# Designing a minibinder for a Clostridium DUF1492 protein

Our target was a DUF1492 domain-containing protein from Clostridium, and the sequence shown may be one domain of it. The binder was a minibinder of 86 residues. Nothing here was tested at the bench: the structures, and every effect on binding, are a model's predictions.

Target sequence: MDYVKEAENYLRSYNDLTSSVDNLKREISEINAELACIKNTDYSGMPHGSGSRLPDDILVNKLYRKQKAIEELKKTSRAINRIDYVLKKLSEGEGNEKHEKVLRLFYIEGARGQALEEALECSERHCYRLKGIAIRRLAVQLFGIKGLGE

Starting binder sequence: GLSEATVREAKRMIRAYEDRNGDKEDGEELIDQIAENPEASLEDLEDLIFMLEDIIEVNNLENSENAQDALRELKELKRERERAAQ

Backbone model:
């Protein structure tokens, strides 16, 4: 298994995870609005078709969907927090100060060229050297001794 | 030990990348150092491999036979130098 490649994929997922959080928050807000609408609905003037569902069945379904979305939001948020924690740990210790920054720039922000060099205060070659060192350290942090290529 | 085909392809990829990003020509110099010096350091070779891997990904060249051949040759050279250093 190429554990460096797996570490890269781990970081690349960050933006998808943050987008998923935004989508889940929107879904929960929409369900809350639907629930408020049910409380205010006047059923006395509504036409009813054959096999119409009771308000309680509708409410139970919406509460179930909300709970599922909340559970998924918590799982997704924990994944993001783990990525942030792991990246902070990479920059601990003398000589490691730029390791979080280089990985965020390359894999999360997608910075390249002059913008990357100015942010890191490094030449193009040195930015890629920092990336190589930092991603290997991340692979060990995520996968233990397997990240060394055992 | 790099083939002329690999040197040309690596330079082509790096020139296009650096031109697009307004960067220096440091990558071409590194390629020349590796190609012309059989004792080029593992660090130099690794730097070049990381640069080309990123360029291949950013420019969607994963299916380019020429790009993949160049990268494969560089990785083989790195493995050869790693064995010689043991």
């Amino acid at each position: 298994m190429d554990y460096v490649k797996e570490a890269e994929n781990y970081l690349r997922s960050y933006n998808d995870l943050t987008s998923s959080v935004d989508n889940l928050k929107r879904e929960i807000s929409e369900i809350n609005a639907e629930l408020a609408c049910i409380k205010n609905t006047d059923y006395s003037g509504m036409p009813h078709g054959s096999g119409s569902r009771l308000p309680d069945d509708i409410l139970v379904n919406k509460l179930y969907r909300k709970q599922k979305a909340i559970e998924e939001l918590k799982k997704t948020s924990r994944a993001i927090n783990r990525i942030d924690y792991v990246l902070k740990k990479l920059s601990e210790g003398e000589g490691n100060e730029k390791h979080e920054k280089v990985l965020r720039l390359f894999y999360i922000e997608g910075a390249r060229g002059q913008a990357l060099e100015e942010a890191l205060e490094c030449s193009e070659r040195h930015c890629y050297r920092l990336k190589g060192i930092a991603i290997r350290r991340l692979a060990v942090q995520l996968f233990g001794i397997k990240g060394l290529g055992e | 030990g790099l083939s002329e085909a690999t040197v040309r392809e690596a330079k082509r990829m790096i020139r296009a990348y650096e031109d697009r990003n307004g960067d220096k020509e440091d990558g071409e110099e590194l390629i020349d150092q590796i190609a012309e010096n059989p004792e080029a350091s593992l660090e130099d070779l690794e730097d070049l491999i990381f640069m080309l891997e990123d360029i291949i990904e950013v420019n969607n060249l994963e299916n380019s036979e020429n790009a993949q051949d160049a990268l494969r040759e560089l990785k083989e050279l790195k493995r050869e130098r790693e064995r010689a250093a043991q």

The site was mostly helical, with a few loop residues. It was rich in positive charge: Arg12, Arg112, Arg125, Arg129, Lys131 and Arg136. Between these sat the acids Glu8, Glu117 and Glu124, and more neutral surface at Val4, Phe106, Tyr128, Gly132 and Ile135. For the starting binder, the model gave no placement on this site that could be trusted.

Each candidate below was built from the best design so far and compared with it.

## Y17F

The first candidate carried one mutation, Y17F, in the binder's helix 1. It was a poorer predicted binder, so the starting design stood. The change removed a hydroxyl and kept the aromatic ring. Neither version had a reliable placement, so no contact could explain the loss.

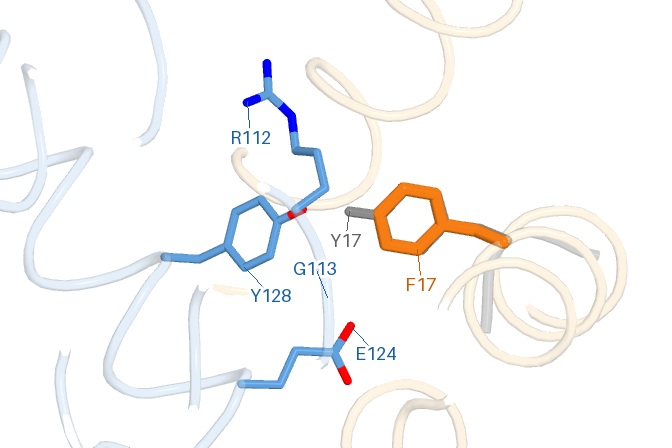
Y17F in close-up, with the old side chain gray, the new one orange, and target residues Arg112, Gly113, Glu124 and Tyr128 blue. Each close-up shows one of several predicted models, with close polar atoms joined by dashes; only those that persist from model to model count as bonds in the text.

## F50W and E57R

Next came two mutations in helix 3: F50W, which enlarged an aromatic side chain, and E57R, which reversed a charge. Together they brought a predicted loss, and the starting design was kept. With no dependable pose before or after, the loss could not be traced to either one.

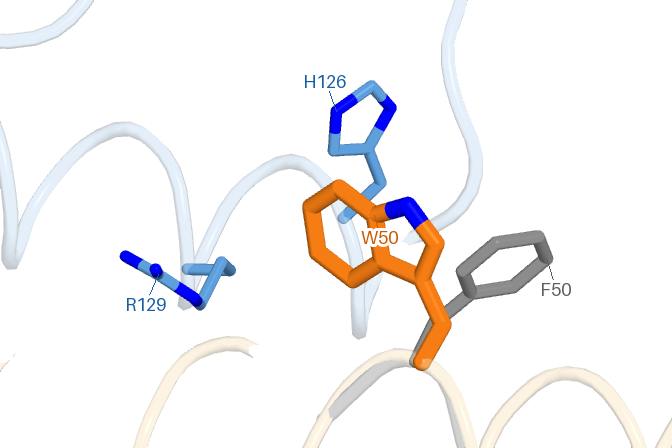
F50W, with the old binder laid onto the new pose, near target residues His126 and Arg129.

## Y17L and Q33D

This candidate paired Y17L in helix 1 with Q33D in helix 2. The model ranked it a poorer predicted binder, and it was set aside. Leucine kept position 17 greasy but gave up the ring, while Q33D added a negative charge. Again the model offered no firm contacts to say which change mattered.

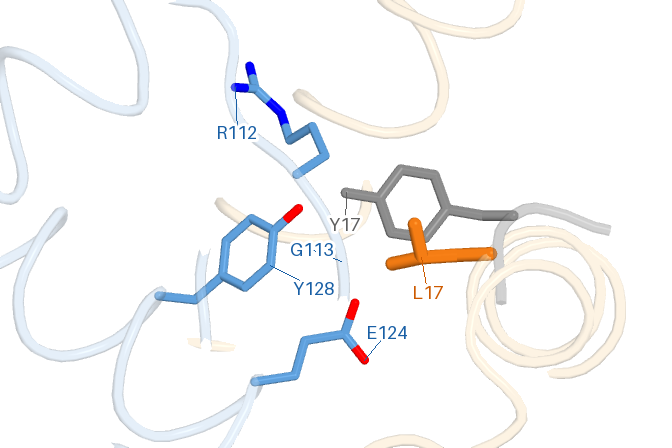
Y17L in close-up, near target residues Arg112, Gly113, Glu124 and Tyr128.

## Y17F, G22P and F50M

Three mutations arrived together: Y17F in helix 1, G22P in the loop that follows, and F50M in helix 3. The result was a predicted loss, and the starting design remained the reference. Proline is far more rigid than glycine, and methionine lacks phenylalanine's ring. Either could have hurt, but no trusted pose was available to judge by.

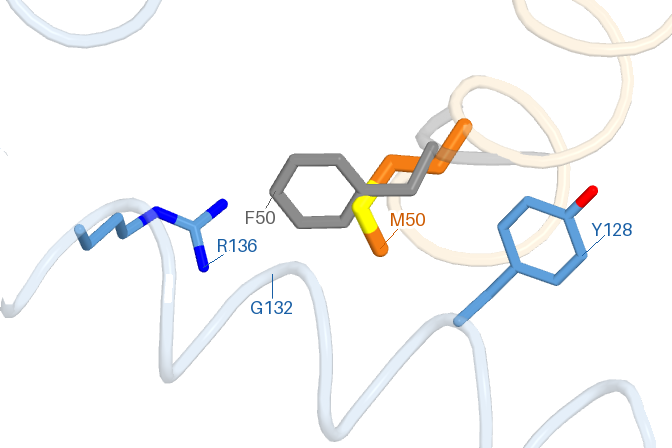
F50M in close-up, near target residues Tyr128, Gly132 and Arg136.

## D44E and E46W

Here both mutations sat near the start of helix 3. D44E lengthened an acid and kept its charge; E46W swapped an acid for a large aromatic. This too was a poorer predicted binder and was not carried forward. The interface remained unresolved on both sides of the comparison, so the cause stayed open.

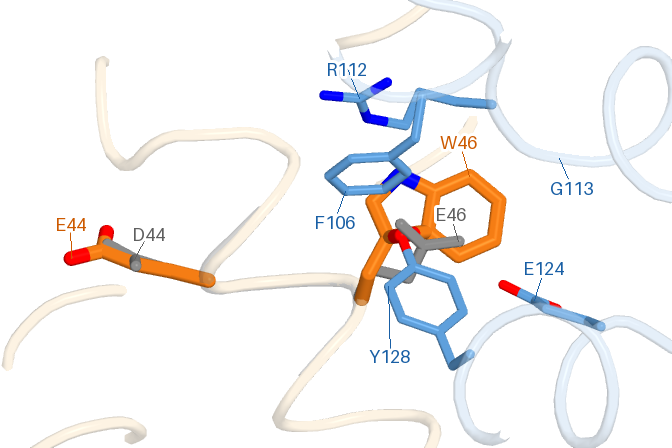
E46W and D44E, with the old binder laid onto the new pose, near target residues Phe106, Arg112, Gly113, Glu124 and Tyr128.

## L30R and E43D

L30R put a positive charge in helix 2, and E43D shortened an acid in helix 3. The pair gave a predicted loss, leaving the starting design in place. On a site this rich in arginine, an added arginine might be unwelcome. That is only an inference from charge, since no reliable contacts were modelled.

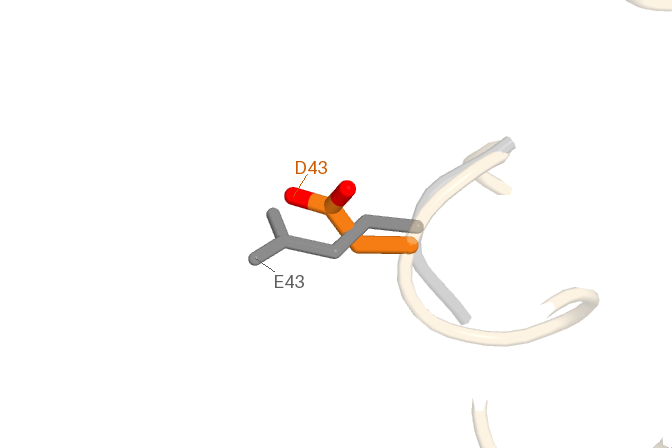
E43D, with the old binder laid onto the new pose and no target residue close enough to be drawn.

## Y17F, F50W and Q68M

This candidate combined Y17F in helix 1, F50W in helix 3 and Q68M in helix 4. It was a better predicted binder and became the best design so far.

Now the model gave contacts that could be read. Phe17 lay against the target's Arg112. Trp50 covered Tyr128, Lys131, Gly132 and Ile135, while Met68 had no lasting contact. A broad aromatic side chain probably suited that mixed surface. Still, Y17F alone had lost, and F50W had lost beside E57R, so the gain belonged to the set of three.

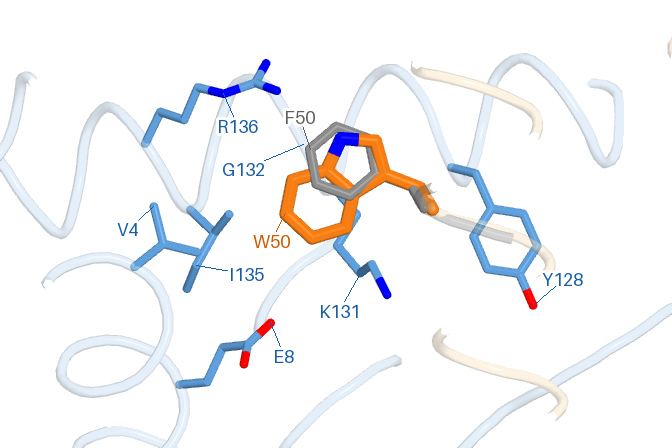
F50W in close-up, near target residues Val4, Glu8, Tyr128, Lys131, Gly132, Ile135 and Arg136.

## D23G and D26E

D23G fell in the loop after helix 1, and D26E in helix 2. Together they gave a predicted gain, and both were carried forward.

Asp23 had rested on the target's Gly113 with its negative charge near Glu117 and Glu124; Gly23 only grazed Gly113, Gln114 and Glu117. Asp26 had made slight contact with Ser123 and Glu124. The longer Glu26 side chain hydrogen-bonded to the backbone of Glu124 and Arg125, although its charge sat near that of Glu124. Elsewhere, the binder's Asn21 gained a backbone-to-backbone hydrogen bond with Gln114. Less repulsion around position 23 may have helped, but the two mutations were never separated.

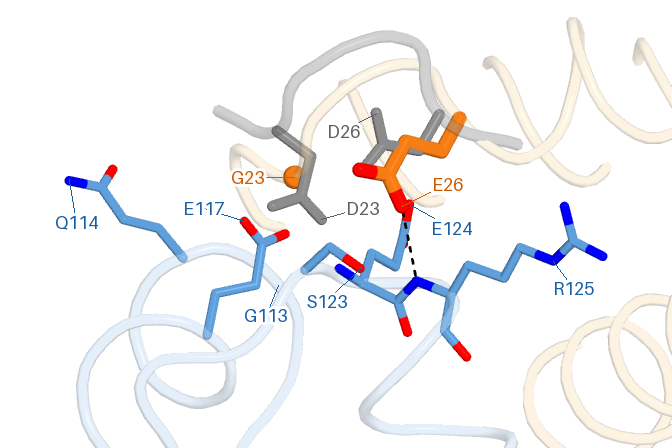
D23G and D26E in close-up, near target residues Gly113, Gln114, Glu117, Ser123, Glu124 and Arg125.

## M51K and E57L

Both of these mutations were in helix 3. The predicted loss was large, and the best design so far was unchanged. Met51 had nestled against the target's Glu124 and Tyr128, and Glu57 had formed a salt bridge with Arg12. In the candidate, the model no longer held a dependable pose. Uncharged leucine cannot pair with Arg12, which may be part of the story, but M51K changed at the same time.

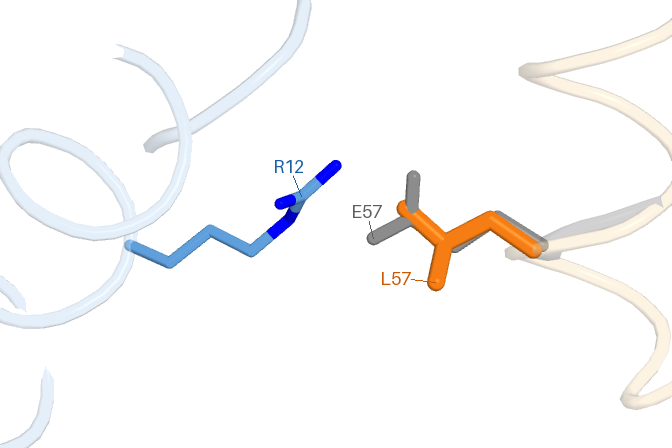
E57L, with the variant laid onto the earlier design's pose, near target residue Arg12.

## D44E and E57D

These two helix 3 mutations each exchanged one acid for the other. The candidate was predicted to bind about as well as the best design so far, which was retained. Asp44 had a salt bridge with the target's Arg125, while Glu44 made only light contact there. Asp57 kept the salt bridge that Glu57 had made with Arg12. Preserving the negative charge at both positions probably explains why so little changed.

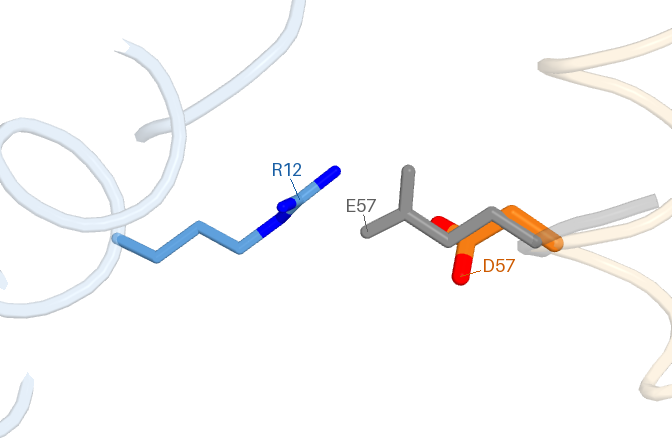
E57D in close-up, near target residue Arg12.

## N21P and E57W

N21P altered helix 1, and E57W altered helix 3. This was a far poorer predicted binder, and neither mutation was kept. Asn21 had rested on the target's Arg112 and shared a backbone-to-backbone hydrogen bond with Gln114; Glu57 had its salt bridge with Arg12. No trustworthy contact survived at either position. Proline tends to disrupt helices, a likely contributor, though the loss of charge at 57 came with it.

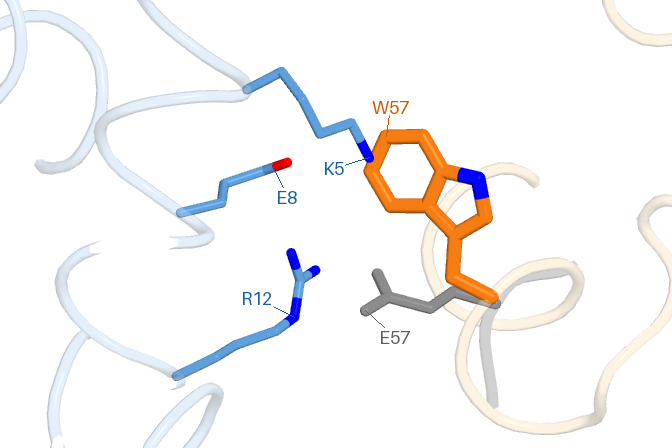
E57W, with the variant laid onto the earlier design's pose, near target residues Lys5, Glu8 and Arg12.

## E26L and W50E

E26L was in helix 2 and W50E in helix 3. The model predicted a large loss, and the best design so far held its place. Glu26 had hydrogen-bonded through its side chain to the backbone of Glu124 and Arg125. Trp50 had covered the target's Val4, Tyr128, Lys131, Gly132 and Ile135. Both sets of contacts disappeared along with the reliable pose. Leucine's side chain cannot hydrogen-bond and glutamate has no aromatic face, so either mutation could have done damage.

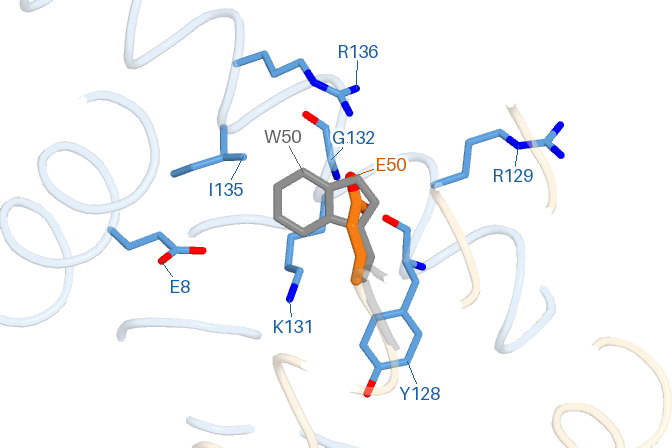
W50E, with the variant laid onto the earlier design's pose, near target residues Glu8, Tyr128, Arg129, Lys131, Gly132, Ile135 and Arg136.

## K24M

K24M was a lone mutation in the loop between helices 1 and 2. It made a poorer predicted binder and was dropped. Lys24 had only brushed the target's Glu117 and Glu124. Met24 made more contact: its backbone hydrogen-bonded to Glu124, and it lay against Glu124 and Tyr128. Yet the binder's Met51 lost its hold on Glu124, even as Glu18's charge moved out of that residue's range. Losing a positive charge beside two acids may have cost more than the new contacts returned.

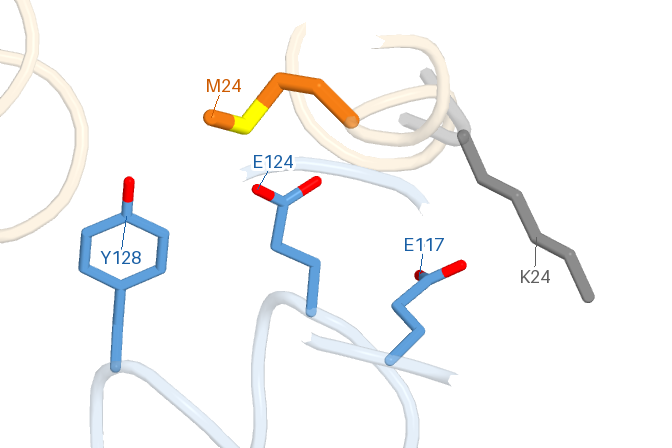
K24M in close-up, near target residues Glu117, Glu124 and Tyr128.

## E46Y and E57A

Each of these helix 3 mutations replaced an acid with an uncharged residue. The predicted loss was large, and the best design so far stayed. Glu46 had a salt bridge with the target's Arg136, and Glu57 had one with Arg12; neither replacement made a lasting contact. Trp50 also shifted, touching Arg129 but losing Tyr128 and Ile135. The loss of two charge pairs fits the result, without showing which mattered more.

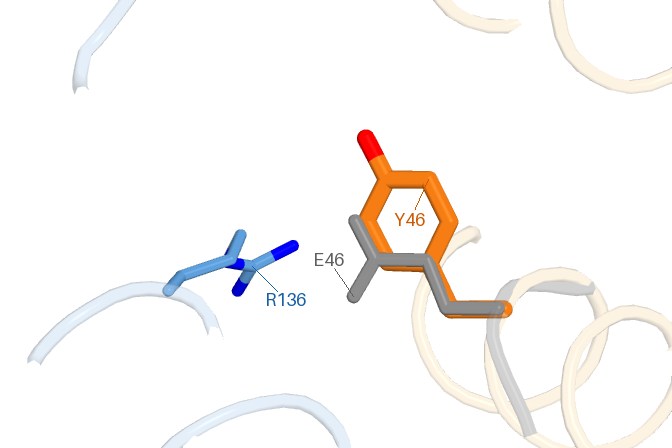
E46Y in close-up, near target residue Arg136.

## D19K

D19K, a single mutation in helix 1, turned a negative charge positive. It brought a predicted gain and was carried forward. Neither Asp19 nor Lys19 had a lasting contact with the target, and no other contact was seen to change. The gain can be credited to this mutation, but the modelled interface does not explain it.

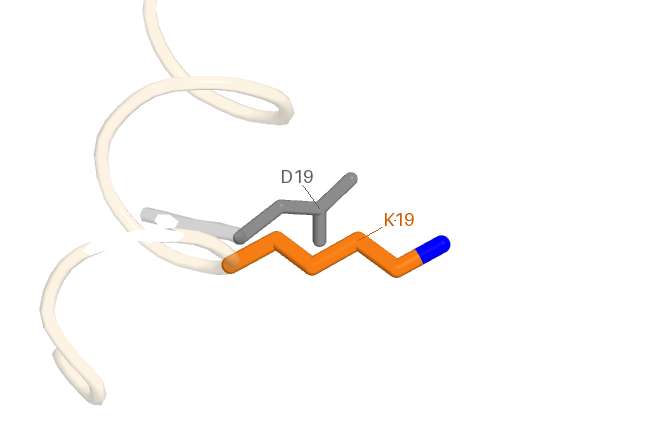
D19K in close-up, with no target residue close enough to be drawn.

## D54E and E57D

Again helix 3 took both mutations, each swapping one acid for the other. This was a far poorer predicted binder, and the best design so far was kept. Asp54 had been well connected: it lay against the target's Phe106, Arg112 and Tyr128, formed salt bridges with Arg112 and Lys131, and hydrogen-bonded to Tyr128. Glu57 had paired with Arg12, though its charge also sat near Glu8. The candidate had no dependable pose.

E57D had made little difference beside D44E, so suspicion falls on D54E. The extra length of glutamate may not have fitted so crowded a spot, but D54E was never tried alone.

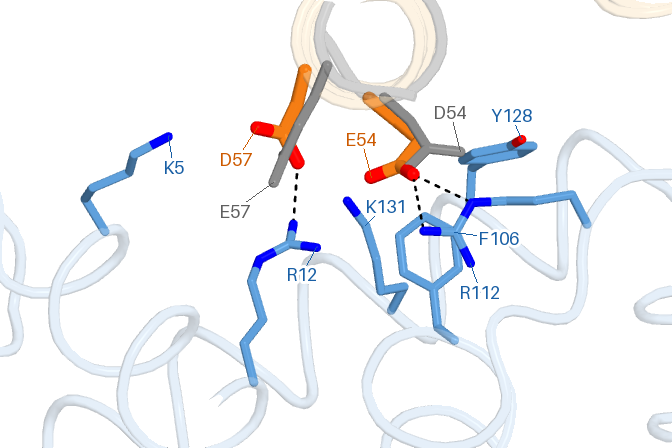
D54E and E57D in close-up, near target residues Lys5, Arg12, Phe106, Arg112, Tyr128 and Lys131.

## L42V and E57R

L42V and E57R were also both in helix 3. Together they made a better predicted binder, which became the best design so far. Position 42 had no lasting target contact before or after. At 57, the salt bridge with the target's Arg12 was gone; Arg57 lay against Arg12 instead, despite their matching charges. The mutation also removed a negative charge from beside Glu8, which may have offset the lost pairing. Glu26 now had its charge near Glu117, an unhelpful change on its face. The credit stays shared with L42V.

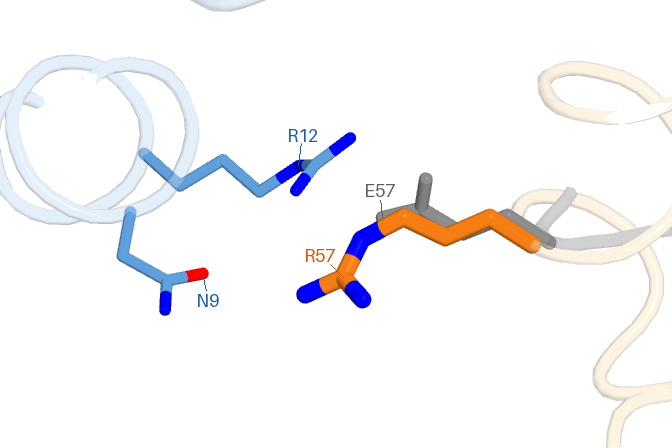
E57R in close-up, near target residues Asn9 and Arg12.

## N63D and K78L

N63D sat in a loop and K78L in helix 4. The outcome was a predicted loss, and neither mutation was kept. Position 63 had no lasting contact in either version. Lys78 had placed its positive charge near the target's Arg136, and Leu78 touched nothing steadily. Removing that repulsion might have been expected to help. However, Glu46 lost its salt bridge with Arg136, which fits the loss better. Glu26's charge also moved away from Glu117.

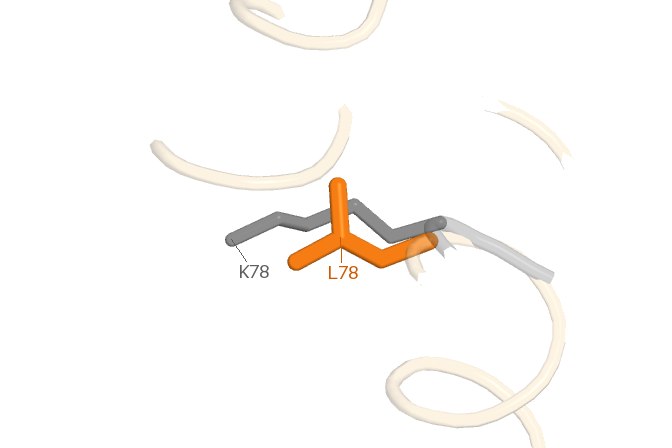
K78L in close-up, with no target residue close enough to be drawn.

## The final design

The overall best was the candidate that added L42V and E57R. It was a far better predicted binder than the starting design, with a confidently modelled interface.

Final binder sequence: GLSEATVREAKRMIRAFEKRNGGKEEGEELIDQIAENPEASVEDLEDLIWMLEDIIRVNNLENSENAMDALRELKELKRERERAAQ

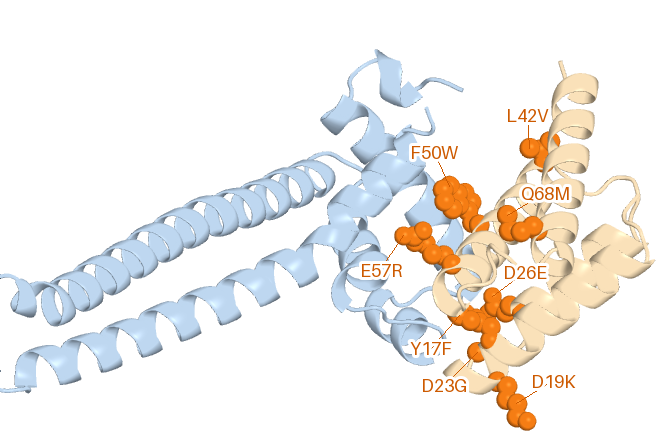
The whole final complex, with the target pale blue, the binder pale orange, and side chains that differ from the start shown as orange spheres.

## What this target wants from a binder

The predictions favor helix 3 as the core of the interface. At position 50 they favor tryptophan, whose broad aromatic face covers the target's Tyr128, Lys131, Gly132 and Ile135. Met51 adds a greasy contact beside Glu124 and Tyr128. Asp54 reaches Arg112, Lys131 and Tyr128, and even glutamate there came with a large predicted loss, though E57D was present too.

Acids along the same helix suit the target's arginines: Glu43 with Arg129, Asp44 with Arg125, Glu46 with Arg136, and Asp47 with both Arg125 and Arg129. Uncharged replacements at 46 appeared only in losing pairs.

Position 57 is less simple. Leucine, tryptophan and alanine all came with large losses, and aspartate's result depended on its partner. Arginine lost beside F50W in the starting design, then won beside L42V later. The predictions favor arginine in the final setting, not everywhere.

Around helix 3, the favored features are Phe17 and Asn21 against Arg112, Glu26 bonding to the backbone of Glu124 and Arg125, and Leu30 against Arg125. Lysine is preferred over methionine at 24, near the target's acids, and over aspartate at 19, for reasons the contacts do not show.

What to avoid, on these predictions, is proline at 21, loss of the aromatic at 50, and loss of the acids that face arginines. Most of those warnings come from paired mutations, so they are best held as strong suspicions.